# Side-chain swaps in a minibinder against pseudoazurin

## The starting interface

The target is pseudoazurin, a copper-binding electron carrier, from Pseudomonadota.

Target sequence: MKLIKQSLSMLCLLALTTTAFAQTHEVLMKNRGAGGPMVYEPDYLAIQPGDTVKFIRKHKSHNAASIAELSPAGYPGFIGKIDEEIEVKYDKPGFYGIKCTPHYAQGMVMLIKVGDATLPDSYRTFKAPGIADKRFQDIYTRIEKQ

The starting design is a 71-residue minibinder: MVMYLKELVKEYKKYPKKYKKQMKLLLKFFKKNPNVYIDIMKNGKAIYFYFDKKKGKWGQLDEKELEEKLK

Predicted structure:
Amino acid sequence: MKLIKQSLSMLCLLALTTTAFAQTHEVLMKNRGAGGPMVYEPDYLAIQPGDTVKFIRKHKSHNAASIAELSPAGYPGFIGKIDEEIEVKYDKPGFYGIKCTPHYAQGMVMLIKVGDATLPDSYRTFKAPGIADKRFQDIYTRIEKQ
Amino acid sequence: MVMYLKELVKEYKKYPKKYKKQMKLLLKFFKKNPNVYIDIMKNGKAIYFYFDKKKGKWGQLDEKELEEKLK
Repeated sequence: MKLIKQSLSMLCLLALTTTAFAQTHEVLMKNRGAGGPMVYEPDYLAIQPGDTVKFIRKHKSHNAASIAELSPAGYPGFIGKIDEEIEVKYDKPGFYGIKCTPHYAQGMVMLIKVGDATLPDSYRTFKAPGIADKRFQDIYTRIEKQ
Repeated sequence: MVMYLKELVKEYKKYPKKYKKQMKLLLKFFKKNPNVYIDIMKNGKAIYFYFDKKKGKWGQLDEKELEEKLK
């Protein structure tokens, strides 16, 4: 009886001490992809707090930059250099909008979900420029169906 | 915040002291490069994006680099 109780306690402790390692997720910056011209692939990414997103220069003339209106309150944001394969670590749960600065109106955007979060209503009412607005609304619709 | 010339003029009319430097630099740079965007972080740092016809791609300059280029 003691050995069985110790074995169950050790099994529970092992299950409780299992930690997920931080992951690096790759996002391609492309002139054209499955979603049309000027895209990130994927255009929606769900990650855990502590994970990193690396922006891969598949094609030239793109960057990754924060969209302040589509970021958690107090997030300082970033503006990556053109053609730079930046790595961004996300620690705070929430939803983060990303744009390619020169291709924003052409719809080069993506959304990153960090951890367990609810999409803010303010994101749906925000009007992104040009084609980006439709691409964000399409992403939000996909999230709703999940 | 990404602003094209129209948006910057609108914000400059509201807050002329806040955007005086950016307006001056953008107007000088826009005269040479009609396809220019300004991306402004919350801390007020501004990055100017332009299409480099020689390289066939977008480039960028911070305010210090742009000031040097316009001398």

All structures and outcomes here come from computation rather than measurement, and real binding may differ.

The binder lays its β-strands across a surface made mostly of loops. Binder F49 lies against target I79, I82 and T101, while binder M41 and I47 also meet I79. Binder D39 forms a salt bridge with target K99 and a hydrogen bond with T101. Binder V2 reaches target K99, T101 and Y104, and binder Y37 and W58 rest on target P102. Along the fourth strand, binder K57 pairs with target D83, and binder Q60 hydrogen-bonds to the backbone of target I82.

Each candidate is made from, and compared with, the best design so far, called the working design.

## The third and fourth strands

The first candidate is F49A+G59N. Binder F49 covers target I79, I82 and T101, and binder G59 only grazes I82. Swapped into the working design, the pair is predicted to impair binding and is set aside. No reliable binding arrangement emerges. Alanine probably leaves a gap where the ring sat, though the asparagine may also contribute.

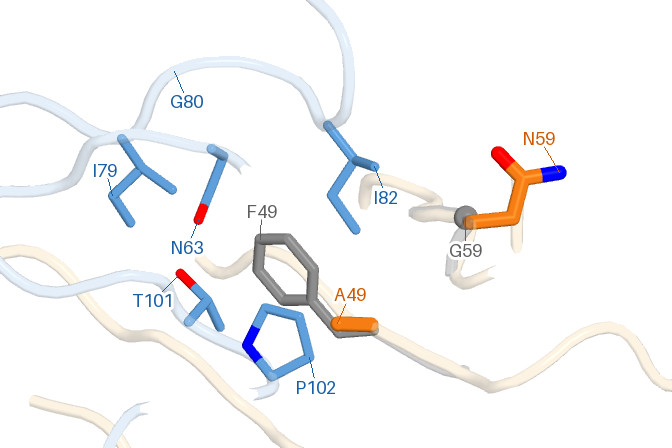
F49A+G59N near target I79, I82, T101 and P102, with old side chains in gray, new ones in orange and target residues in blue. Throughout, dashed lines are the polar contacts of just the one model drawn; only those that persist from model to model count as bonds in the text.

In Y48F+Q60M, binder Y48 has no lasting target contact, whereas binder Q60 lies along target K81 and I82 and hydrogen-bonds to the I82 backbone. The pair likely makes a much looser binder and is dropped. Its placement is uncertain. Methionine lacks glutamine's hydrogen-bonding amide, a plausible cause that cannot be separated from Y48F.

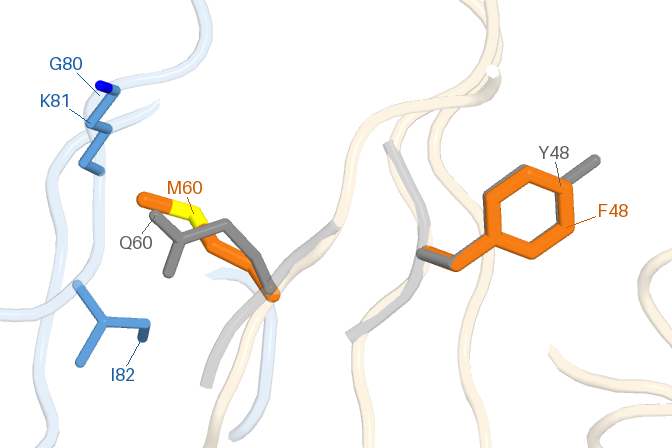
Y48F+Q60M, overlaid on the earlier pose, beside target G80, K81 and I82.

K42Y+F49R replaces a binder loop lysine that brushes target Y75, along with the ring over target I79, I82 and T101. Once these swaps are made, the modelled interaction is severely undermined, and neither is kept. No dependable pose is found. Arginine would bring a charge into a largely nonpolar patch, although K42Y could share the blame.

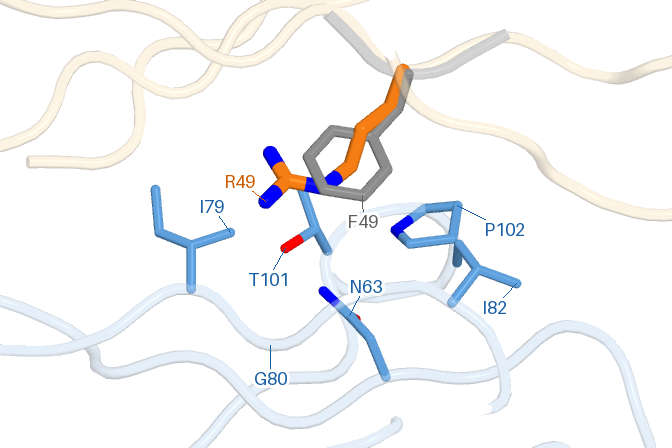
F49R, overlaid on the earlier pose, among target I79, I82, T101 and P102.

## The second strand and its neighbors

Y37F removes the hydroxyl from a binder ring that rests on target P102. With this swap, binding is expected to improve, and the candidate becomes the working design. F37 meets both target T101 and P102. Binder V2 loses touch with T101, and binder K55 gains a backbone hydrogen bond to target K60. A purely nonpolar ring may sit more comfortably against the proline and the threonine's methyl group.

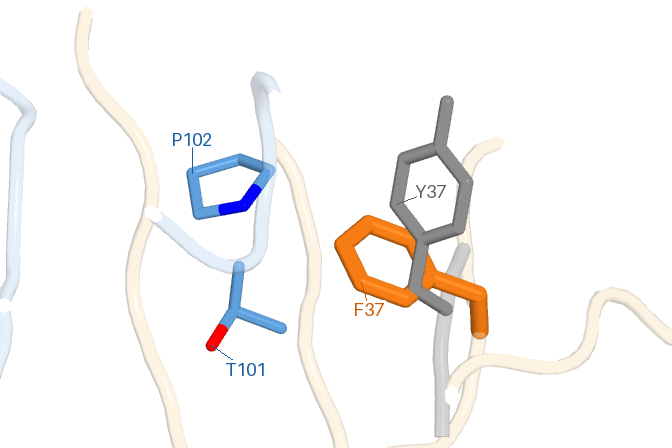
Y37F beside target T101 and P102.

D39E lengthens the binder aspartate that contacts target I79, pairs with K99 and hydrogen-bonds to T101. In the model, the change greatly impairs binding, so D39 stays. The variant has no well-defined position on the target. Since the charge is unchanged, the extra methylene probably carries the carboxylate past the spot where it can engage both polar partners.

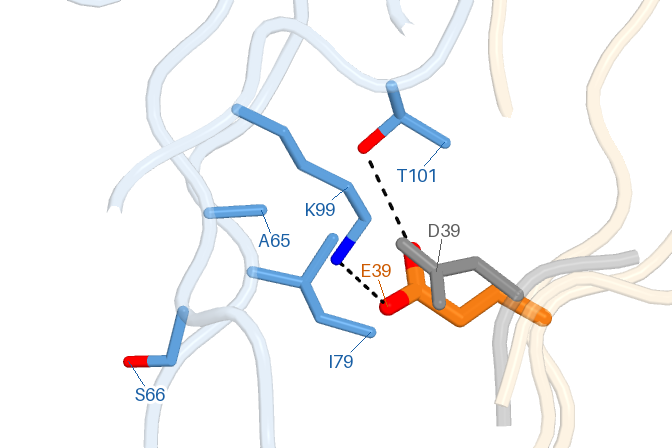
D39E near target I79, K99 and T101.

M41G+Q60L alters binder M41, here against target G77 and I79, and binder Q60, which touches target K81 and bonds to the I82 backbone. The result is likely a far looser binder and is discarded. The model cannot place it with confidence. Glycine removes nonpolar cover and may destabilize the strand, while leucine cannot make the hydrogen bond; either could be responsible.

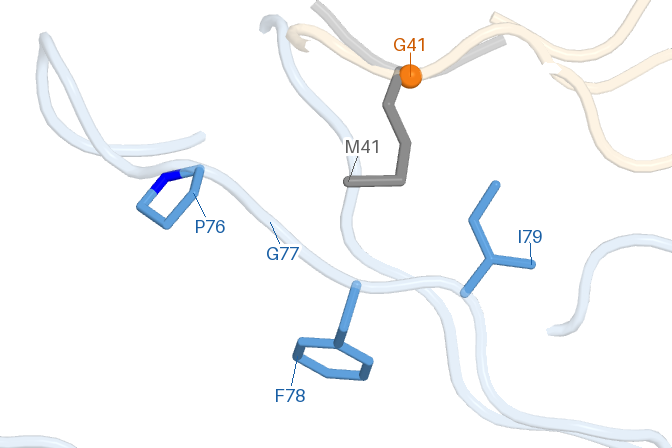
M41G, overlaid on the earlier pose, beside target P76, G77, F78 and I79.

K42D+F49W reverses the charge of binder K42, now against target A68, and enlarges the ring on target I79, I82 and T101. With both in place, the predicted interaction is badly undermined, and the working design stands. No convincing pose results. Tryptophan may be too bulky for this site, but the charge reversal confounds that reading.

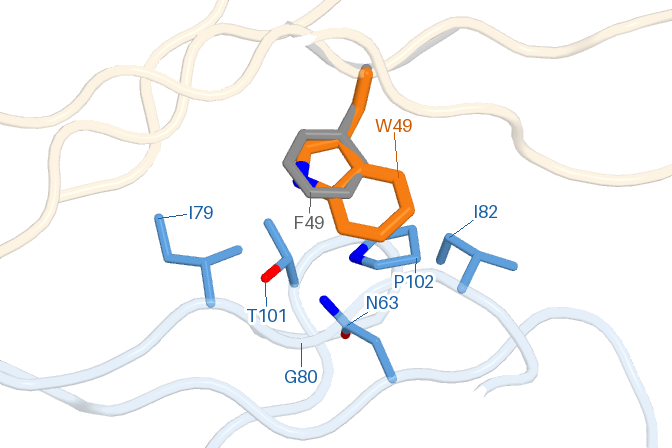
F49W, overlaid on the earlier pose, among target I79, I82, T101 and P102.

## The flanks of the sheet

K57Q neutralizes a binder lysine that leans on target S61 and forms a salt bridge with D83. If it is introduced, binding is predicted to improve, and the swap is carried forward. Q57 only skims target K60, S61 and D83, and binder K55 loses its backbone hydrogen bond. These contacts do not explain the gain. The salt bridge appears dispensable, and less positive charge near target K60 may help.

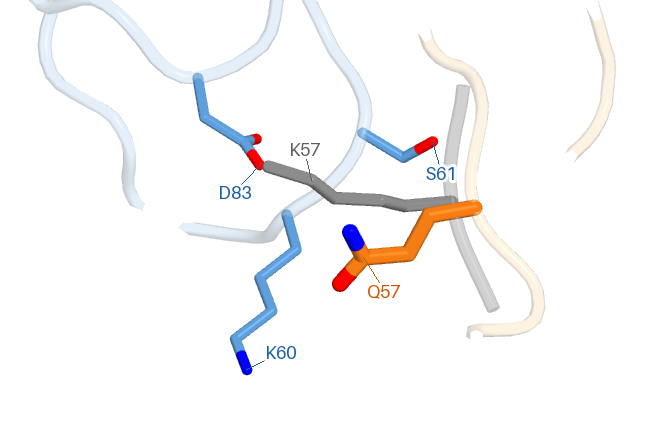
K57Q near target K60, S61 and D83.

M41L+Q57E changes binder M41, which contacts target I79, and the lightly engaged binder Q57. Swapped in together, they boost computed binding and enter the working design. L41 spreads over target G77, F78 and I79, while E57 just reaches target K60 and S61. Binder Q60 regains side-on contact with target I82, and binder W58 loses its backbone hydrogen bond to target S61. Branched leucine may fit the loop better, and glutamate may complement K60, but neither swap is tested alone.

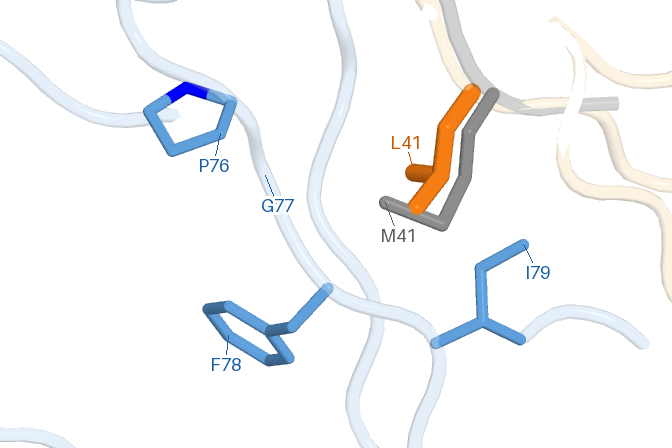
M41L against target P76, G77, F78 and I79.

## The central patch

F49L acts alone on the binder ring, which now touches target I79, I82, T101 and P102. It likely makes the binder much looser and is not kept. The complex no longer settles into a trustworthy arrangement. Leucine is also hydrophobic, so the site seems to need the shape and reach of the flat ring.

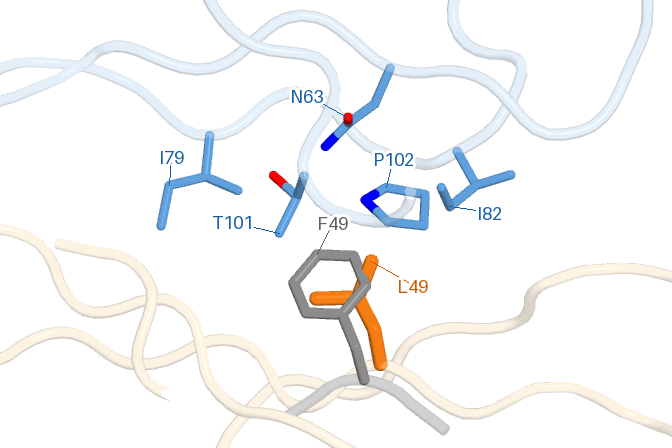
F49L among target I79, I82, T101 and P102.

F49I puts a β-branched side chain in place of the same ring. Once it is made, the modelled interaction is sharply undermined, and F49 remains. I49 keeps contact with target T101 but loses I79, I82 and P102. Binder W58 recovers its contact and backbone hydrogen bond with target S61, apparently without compensating. Isoleucine seems too short to span the patch.

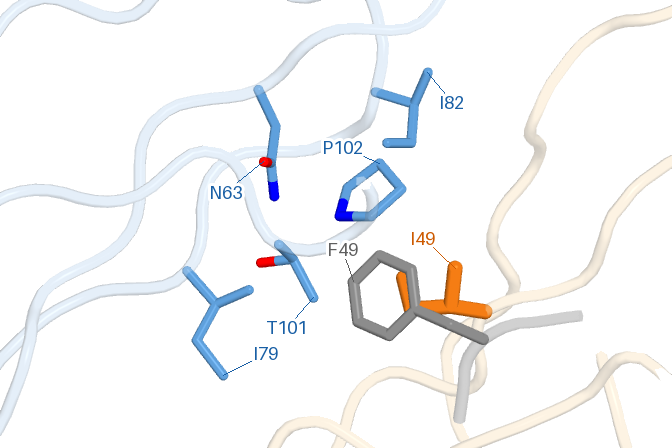
F49I among target I79, I82, T101 and P102.

F49S+Q60L replaces the central ring and the binder glutamine that contacts target K81 and I82. If both are introduced, binding is expected to weaken greatly, so they are set aside. The pose is unresolved. The likely costs are lost nonpolar contact at binder position 49 and the lost hydrogen bond to the target I82 backbone, in unknown proportion.

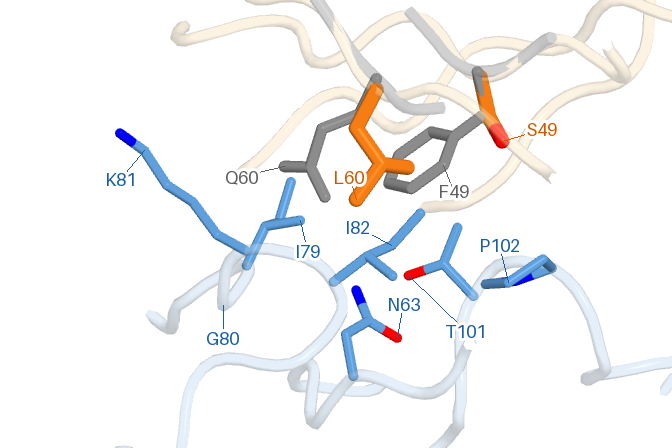
F49S+Q60L, overlaid on the earlier pose, near target I79, K81, I82 and T101.

F37T+F49Y changes the binder rings that share target T101 and P102. Swapped into the working design, the pair strongly impairs predicted binding and is dropped. The binder cannot be positioned reliably. Threonine offers the proline less surface, and tyrosine's hydroxyl may crowd the patch, but their effects are not separable.

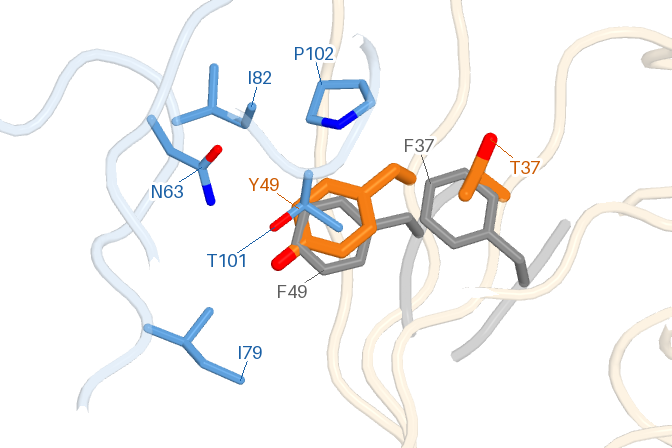
F37T+F49Y near target I79, I82, T101 and P102.

F49S+E57W alters the central ring and binder E57, which lightly touches target K60 and S61. This likely gives a far looser binder, and the working design is unchanged. Again no clear pose appears. Losing the ring could suffice, given F49L and F49I, so little can be concluded about the tryptophan.

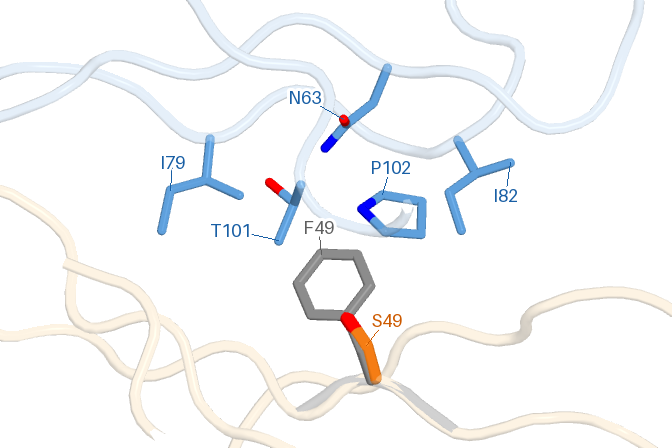
F49S, overlaid on the earlier pose, among target I79, I82, T101 and P102.

## The polar contacts and the second helix

D39Q substitutes a longer, neutral amide for the binder aspartate that engages target I79, K99 and T101. Once it is made, the computed interaction is heavily undermined, and D39 is retained. The binder adopts a different pose, with Q39 against target H25 and E26 and hydrogen-bonded to the backbone of T24 and E26. Together with D39E, this suggests that the original site needs aspartate's short reach, and probably its charge as well.

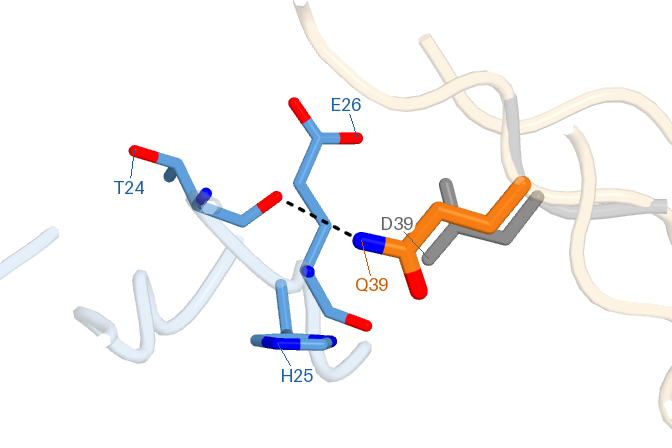
D39Q near target T24, H25 and E26, with the earlier binder overlaid on the new pose.

M23L+F30Y changes two residues in the binder's second helix, neither in steady contact with the target. If they are introduced, binding is predicted to improve, and both are adopted. L23 and Y30 also stay clear of the target, so contacts offer no explanation. An indirect effect on the binder's fold is possible.

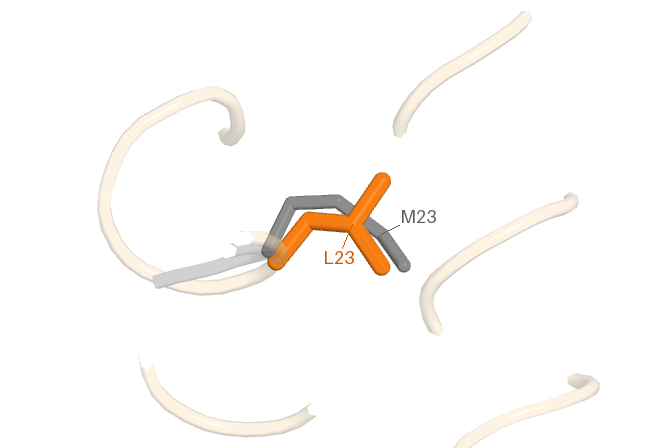
M23L, with no target residue close enough to be drawn.

## The resulting interface

The best design overall carries M23L+F30Y+Y37F+M41L+K57E. Its modelled interface is confident, and its predicted binding is far better than that of the starting design.

Final sequence: MVMYLKELVKEYKKYPKKYKKQLKLLLKFYKKNPNVFIDILKNGKAIYFYFDKKKGEWGQLDEKELEEKLK

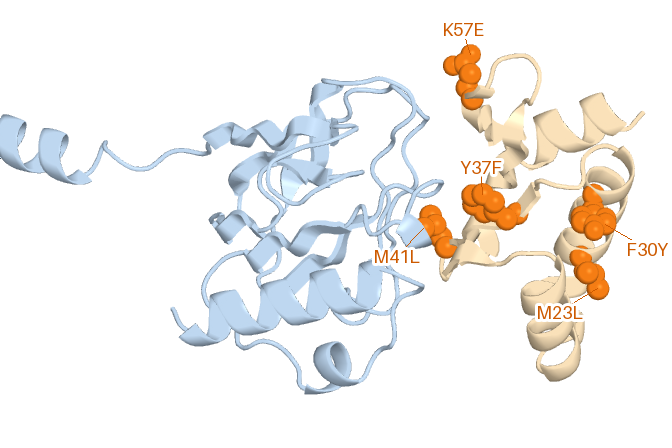
The final complex, with the target in pale blue, the binder in pale orange and side chains that differ from the start as orange spheres.

The predictions favor phenylalanine at binder position 49, spanning target I79, I82, T101 and P102, and aspartate at 39, engaging target K99 and T101. Around these, they favor nonpolar cover: binder F37 on target T101 and P102, and binder L41 along target G77 to I79, although L41 is assessed only alongside Q57E. Binder Q60 appears worth keeping for its hydrogen bond to the target backbone, though it is never changed alone. Binder V2, I47 and W58 supply further contact but are untested. At binder position 57, glutamine or glutamate is preferred to lysine, despite the lost salt bridge.

The predictions disfavor aliphatic replacements at 49 and longer side chains at 39. Small, polar, charged or larger residues at 49 also fare poorly, though only in combinations. At these central positions the target appears to demand a precise fit, which chemical similarity alone does not provide.